# Reshaping a nanobody against a DUF2190 family protein

The target is a DUF2190 family protein from Rhodanobacteraceae.

Target sequence: MSLQLRSSFDQIKTVQLTLAGATNAHVPVLQNGHLLIPTDYALANAINGFVYQSEISDAPKAAVAWSALDKLYWDNTAKVITNVATSNTLIGYALQDALSGDAITGLVAFNAFAA

Starting nanobody, numbered sequentially rather than by an antibody scheme: EVQLVESGGGLVQPGGSLTLSCAASGFTYYYILMAWYRQAPGKKRELVAGITSGGGTIYDDSVKGRFTISRDNAKNSVYLQMNSLRAEDTAVYYCARYERLSLFSSKEVWGQGTLVTVSS

Predicted starting complex, target first:
């Protein structure tokens, strides 16, 4: 028996799930306390792919400033990424500074299982 | 091609109200959010309010409690209700739309702006 090693490691990690609601590509959904990013459109109760770990950017952002390496959270009421922890779900870390006037994020190290 | 048309700007006295409208057409991608920005003379353009594709809202601290963003999906329009207006709200107000292209990119589109003047 021989082991075959892959020469590269995929930095985008996905899982296939069936959710009760319809999902749209790249529109995040909060499921069982974990933020997931659908890869495609899927009808309710159909299988879809969900990114659970990746570098991402251009996500909707709260009107707050942050520094690189700050913890980032998902506010499921406002549907935005924020640096405010209270009542929000940890989803990763900033890879770039952001201004309060930015409507979308720069680069973010996203991980649905960061907590 | 995506087009955004703003309307509703004008002259108003302090304490007054205005409603801005932004109608979107021609879009081909799922959007991240639509937002209102403003730019006062000699200042940088600043975010005022936004509404995400999922219906969540964001506001700059300077307008919370006075301004309300809303949308009408049937008309592909977003609105900014501005109450208790102050002289410092005087600016050109711009509508913006952010469309999702990939995990790493978006396309942003801007309207031509509508002037709001608050003067006593």
């Amino acid at each position: 028996m021989s082991l075959q090693l892959r020469s590269s490691f995929d930095q985008i990690k996905t899982v296939q799930l069936t959710l009760a609601g319809a999902t749209n590509a790249h529109v995040p959904v909060l499921q069982n306390g974990h933020l997931l990013i659908p890869t495609d459109y899927a009808l309710a109760n159909a299988i879809n792919g969900f990114v659970y770990q990746s570098e991402i950017s251009d996500a909707p952002k709260a009107a707050v400033a942050w520094s690189a390496l700050d913890k980032l959270y998902w506010d499921n009421t406002a549907k935005v990424i924020t640096n405010v922890a209270t009542s929000n779900t940890l989803i990763g870390y900033a890879l770039q500074d952001a201004l309060s006037g930015d409507a979308i994020t720069g680069l973010v190290a996203f991980n649905a299982f960061a907590a | 091609e995506v087009q955004l048309v703003e309307s509703g700007g004008g002259l108003v006295q302090p304490g007054g109200s205005l409603t801005l409208s932004c109608a979107a057409s021609g879009f081909t991608y799922y959007y991240i959010l639509m937002a209102w920005y403003r730019q006062a003379p000699g200042k940088k353009r600043e975010l005022v309010a936004g509404i995400t594709s999922g219906g969540g809202t964001i506001y700059d601290d300077s307008v919370k409690g006075r301004f309300t963003i809303s949308r009408d999906n049937a008309k592909n329009s977003v609105y900014l209700q501005m109450n208790s207006l102050r002289a410092e709200d005087t600016a050109v107000y711009y509508c913006a739309r952010y469309e999702r292209l990939s995990l790493f990119s978006s396309k942003e589109v801007w309207g031509q702006g509508t002037l709001v003047t608050v003067s006593s």

All structures and shifts in binding described here are computed predictions, not experimental observations.

## CDR1, CDR2 and the surface around target P60 and K79

Q: Binder G56, in CDR2, lightly brushes target T77, A78 and K79. How does G56S compare with the starting baseline?

A: Predicted binding is sharply reduced, and no reliable pose emerges. In this setting the loop may need glycine's flexibility or small size.

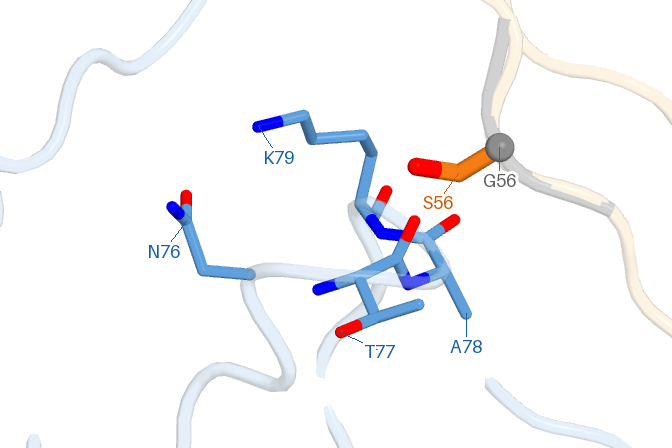
G56S overlaid on the earlier pose, with the old residue gray, the new one orange and target N76, T77, A78 and K79 blue. Each close-up shows one of several predicted models, with close polar atoms joined by dashes; only those that persist from model to model count as bonds in the text.

Q: Binder I32, in CDR1, rests against target D58 and P60. What does I32N do?

A: The candidate is far inferior by the score and cannot be placed with confidence. A polar amide is probably a poor substitute for a hydrocarbon side chain against the proline ring.

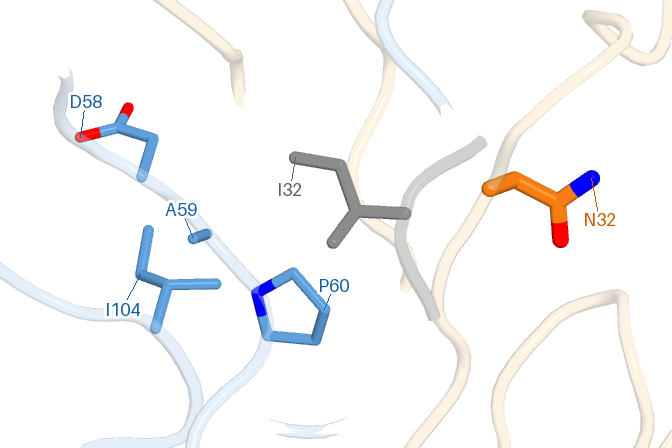
I32N overlaid on the earlier pose, near target D58, P60 and I104.

Q: Binder T52, in CDR2, lies against target K79. How does T52Y fare?

A: Predicted binding is reduced. The tyrosine meets target P60 and V80 and hydrogen-bonds to the backbone of target K61 and A103. However, binder I58 shifts from target V80 to A63, binder Y30 leaves target N24, and binder Y98 leaves target A103. With these neighbours, accommodating the ring may cost more than it returns.

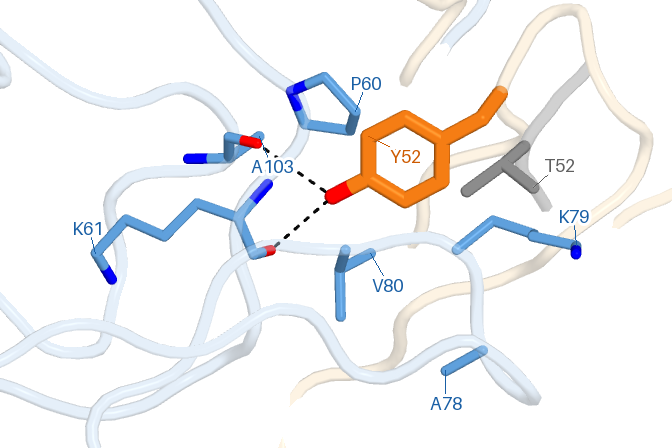
T52Y among target P60, K61, K79, V80 and A103.

Q: Binder T57, in CDR2, only grazes target A78. What follows from T57F?

A: This candidate is superior by the score and becomes the baseline. The phenylalanine also just grazes target A78, so the contacts do not explain the gain.

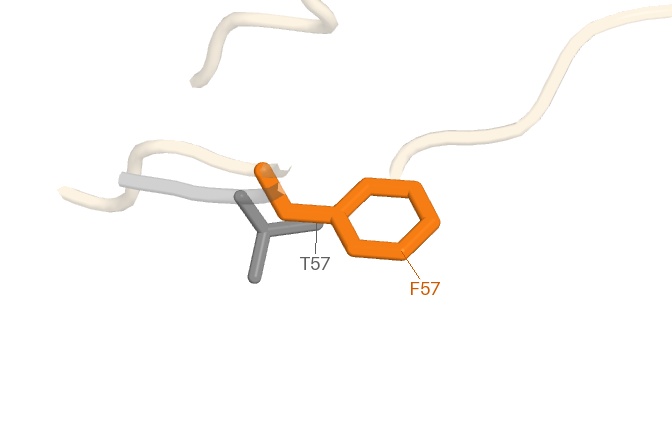
T57F, with no target residue near enough to be drawn.

## CDR2, CDR3 and the loops bearing target D58 and A103

Q: Binder G55 in CDR2 has no stable partner. In CDR3, Y98 leans on target A103 and I104, and binder S105 skims target S57 and D58. What happens with G55L, Y98P and S105T together?

A: Predicted binding is greatly reduced, with no dependable pose. Proline could distort the base of CDR3, but the three effects cannot be separated.

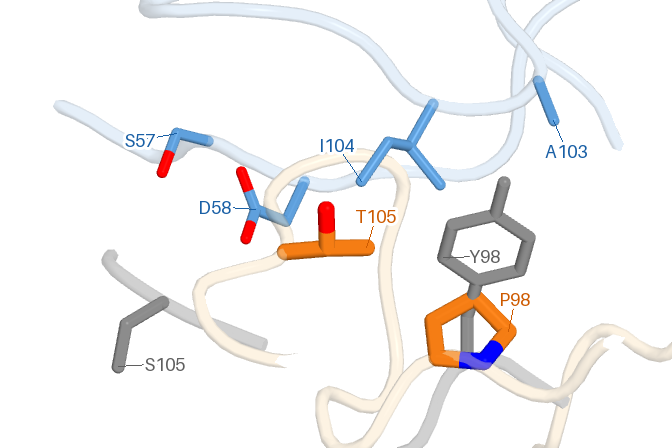
Y98P and S105T overlaid on the earlier pose, near target S57, D58, A103 and I104.

Q: Binder T52 contacts target K79, binder I58 in CDR2 contacts target V80, and binder E108 in CDR3 has no lasting contact. How does the combination of T52Y, I58R and E108I compare?

A: Predicted binding is improved, and all three changes enter the baseline. Y52 again meets target P60 and V80 and bonds to the backbone of target K61 and A103. Binder R58 lies against target A63 and hydrogen-bonds to the backbone of target K61, S100 and D102, while binder I108 finds no steady partner. The long, flexible arginine may complement the tyrosine better than isoleucine does, though this candidate isolates no single change.

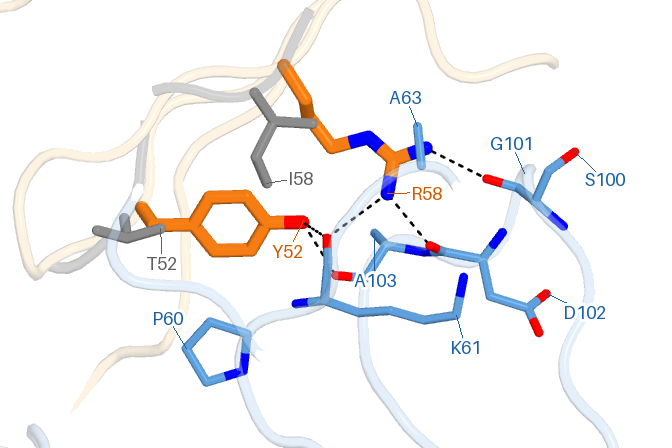
I58R and T52Y beside target P60, K61, A63, S100, D102 and A103.

Q: Binder S106, in CDR3, sits against target D58 and hydrogen-bonds to it through both backbone and side chain. What is the effect of S106K?

A: By the score, it is far inferior. Lysine forms a salt bridge with target D58 and reaches target I104, and binder Y52 gains target A103. Yet both of serine's hydrogen bonds disappear, and binder F104 loses target I56. A flexible charge pair apparently cannot replace the short hydroxyl's close fit.

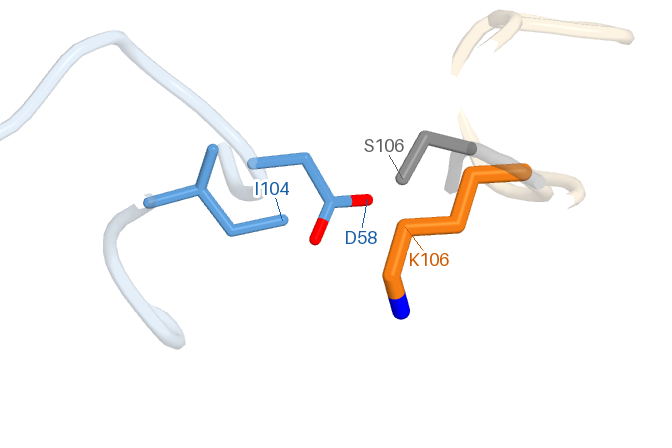
S106K beside target D58 and I104.

Q: Binder R58 touches target A63 and bonds to the backbone of target K61, S100 and D102. How does R58V fare?

A: Predicted binding is reduced. Valine keeps the contact with target A63, but its side chain cannot hydrogen-bond. A new backbone bond between binder G56 and target A78 does not make up the difference, suggesting that arginine's polar contacts matter.

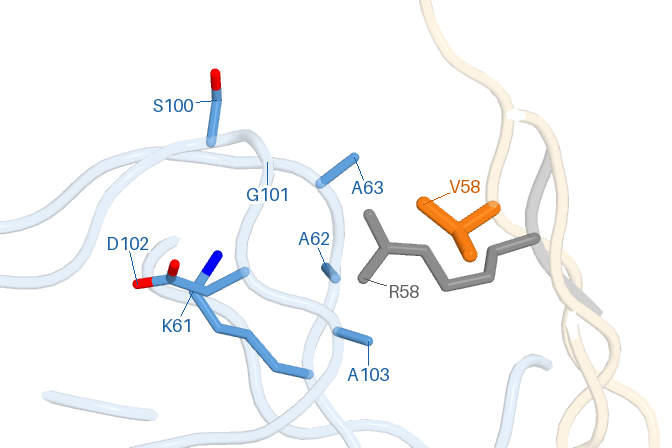
R58V near target K61, A63, S100 and D102.

Q: Binder L103, in CDR3, nestles against target I12 and I56 and shares a backbone hydrogen bond with target S57. What does L103I do?

A: Predicted binding is essentially unchanged, and the baseline keeps leucine. Isoleucine retains the backbone bond and target I12, trading target I56 for H26. Binder F104 loses its contact with target I56 and its bond to target S57. A similarly sized hydrophobic residue seems tolerable despite these shifts.

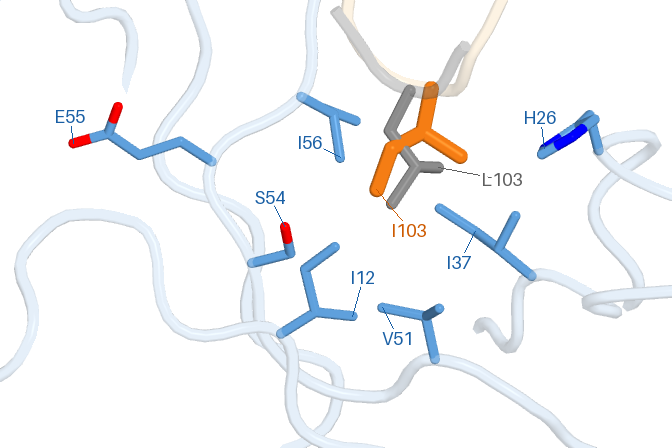
L103I among target I12, H26, I37 and I56.

Q: Binder G54, in CDR2, makes glancing contact with target V27 and K79. What comes of G54D?

A: The candidate is far inferior by the score. Aspartate presses against target K79 without forming a salt bridge. Confining an unpaired charge, or losing glycine's backbone freedom, may be the cost.

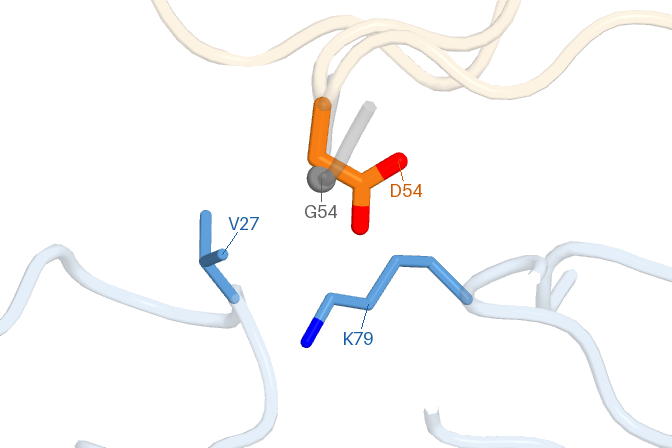
G54D near target V27 and K79.

Q: Binder I32 contacts target D58, P60 and I104, and binder Y98 also meets I104. Binder L103 touches target I12 and I56 and bonds to target S57. How do I32L, Y98R and L103P perform together?

A: Predicted binding is strongly reduced. L32 keeps only target D58, R98 stays against target I104, and P103 merely skims target H26, although binder Y52 gains target A103. Proline lacks a backbone NH, which may explain the lost bond to target S57, but any of the changes could contribute.

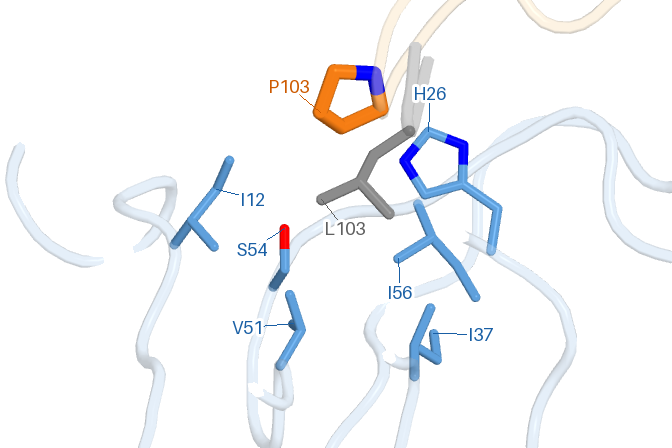
L103P near target I12, H26, I37 and I56.

Q: Binder R58 touches target A63 and bonds to the target backbone at K61, S100 and D102. Binder R100, in CDR3, lies against target H26 and D58 and bonds to the backbone of target S57 and D58, two residues that binder S105 brushes. What about R58I, R100L and S105G together?

A: The result is far inferior by the score, with no trustworthy pose. Removing two arginines that donate hydrogen bonds is a plausible cause, though glycine could also loosen CDR3.

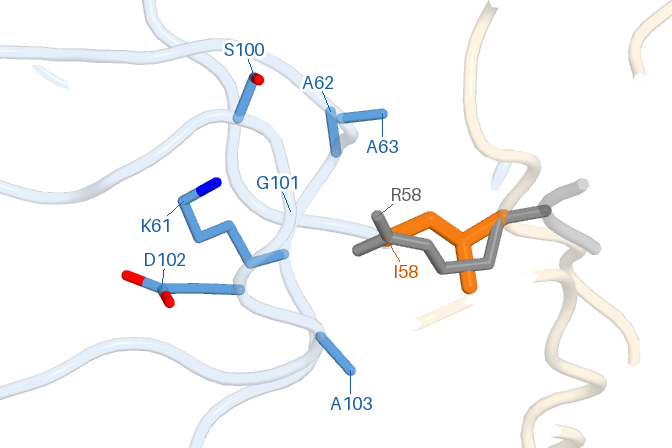
R58I near target K61, A63, S100 and D102.

## Contacts around target H26, A78 and I104

Q: Binder S102, in CDR3, is in faint contact with target H26. How does S102Q compare?

A: Predicted binding is reduced. Glutamine's contact with target H26 is just as faint, leaving no clear reason for the loss.

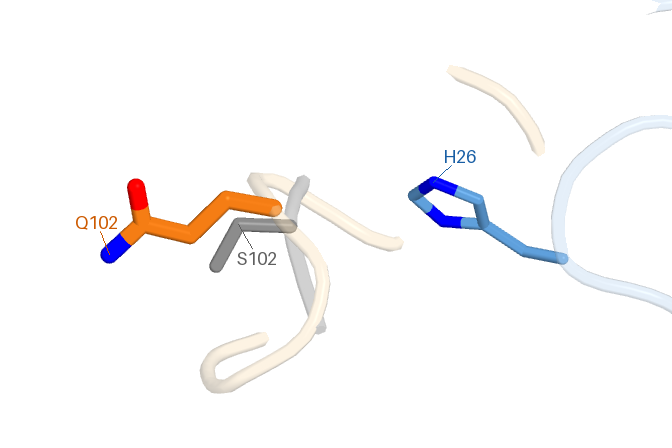
S102Q beside target H26.

Q: Binder Y98 rests on target I104. What is the effect of Y98H?

A: The two designs are about level by the score, so tyrosine stays. Histidine only grazes target I104, suggesting that close packing here is dispensable, at least when a ring remains.

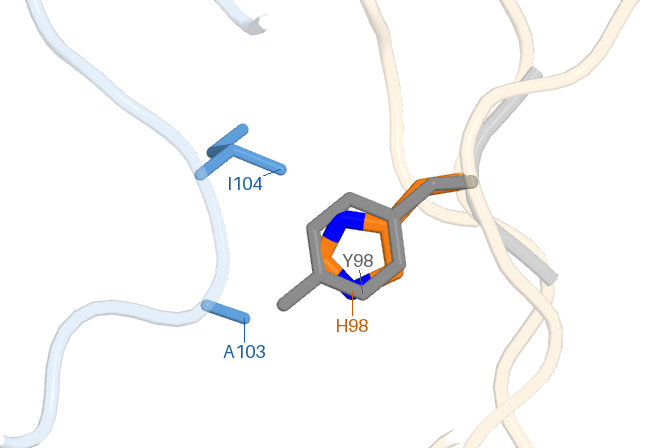
Y98H beside target A103 and I104.

Q: Binder G56 lightly touches target A78 and K79. What does G56S do on the present baseline?

A: Predicted binding is improved, and S56 is carried forward. Serine sits against target A78 and hydrogen-bonds to its backbone. Binder L103 gains target I37, while binder R58 loses its bond to target K61. The same change is very costly in the starting design, so the intervening changes, perhaps those in CDR2, may position the loop to use the hydroxyl.

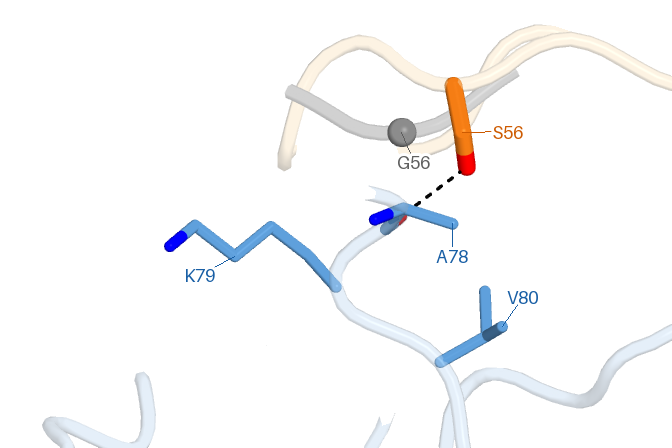
G56S beside target A78, K79 and V80.

Q: Binder Y52 fits against target P60, V80 and A103 and bonds to the backbone of target K61 and A103. How does Y52D fare?

A: It is far inferior by the score, and no convincing pose is found. Aspartate is probably too short for tyrosine's hydrogen bonds, and its charge would face nonpolar side chains.

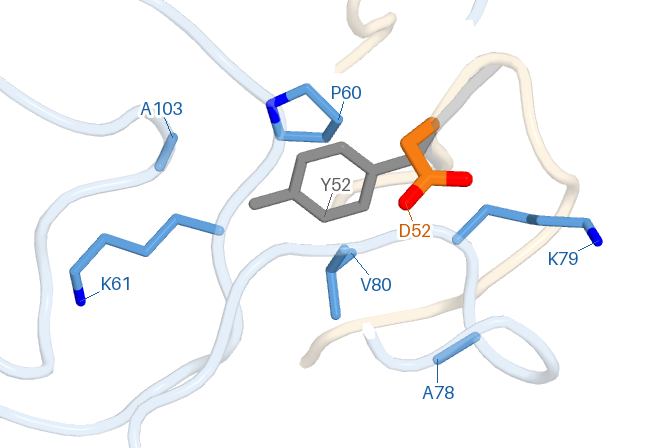
Y52D overlaid on the earlier pose, near target P60, K61, V80 and A103.

Q: Binder Y98 still lies against target I104. What follows from Y98D?

A: Predicted binding is severely reduced, and the binder's placement becomes uncertain. Since histidine is tolerated, the likelier problem is a negative charge beside hydrophobic target I104, or the absence of any ring.

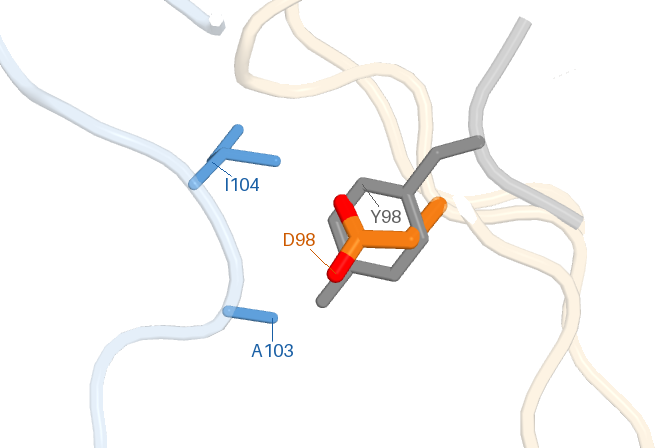
Y98D overlaid on the earlier pose, near target A103 and I104.

Q: Binder S105 skims target S57 and D58. How does S105N compare?

A: Predicted binding is about unchanged, and serine is retained. Asparagine only brushes target D58, while binder L103 exchanges target H26 for V51. This peripheral position seems to accept either small polar residue.

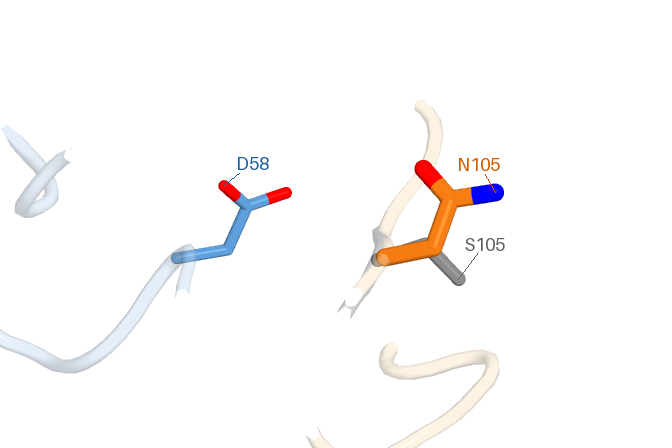
S105N beside target D58.

Q: Binder L103 is surrounded by target I12, H26, I37 and I56 and shares a backbone bond with target S57. What does L103G do?

A: This candidate is far inferior by the score. Glycine holds no stable contact, binder I32 loses target P60, and binder F104 loses target I12, although binder R58 regains its bond to target K61. Leucine's bulk probably anchors CDR3 and keeps its backbone aligned with the target's.

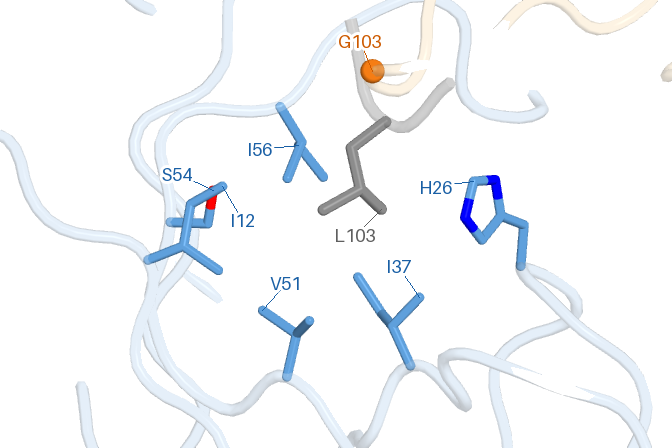
L103G among target I12, H26, I37 and I56.

## The whole interface

The best design carries T52Y, G56S, T57F, I58R and E108I. It is far superior to the start by the score, and its interface is predicted with moderate confidence.

Final sequence: EVQLVESGGGLVQPGGSLTLSCAASGFTYYYILMAWYRQAPGKKRELVAGIYSGGSFRYDDSVKGRFTISRDNAKNSVYLQMNSLRAEDTAVYYCARYERLSLFSSKIVWGQGTLVTVSS

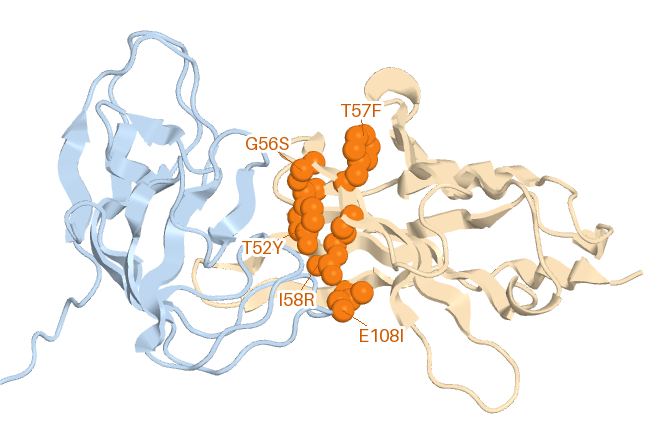
The final complex, with the target pale blue, the binder pale orange and side chains that differ from the start as orange spheres.

In the binder's CDR3, the predictions favor leucine or isoleucine at 103, against the hydrophobic patch around target I12, and serine at 106, hydrogen-bonded to target D58. Binder R100 and F104 add packing and bonds along target E55 to D58, though neither is tested alone. Binder position 98 accepts tyrosine or histidine, and 105 accepts serine or asparagine. In CDR1, hydrophobic I32 is favored against target P60.

In CDR2, the favored residues appear to depend on their neighbours. Binder Y52 covers target P60 and V80, and it joins binder R58 and S56 in hydrogen-bonding to the backbone of target loops. Yet neither T52Y nor G56S helps the starting design alone. Binder F57 is also favored, for unclear reasons, while the contribution of I108 is unknown.

The predictions argue against aspartate at binder positions 52, 54 and 98, asparagine at 32, valine at 58, glutamine at 102 and glycine at 103. They also disfavor lysine at 106, despite its salt bridge. Overall, they favor close nonpolar packing and well-placed hydrogen bonds over simply matching the target's charges.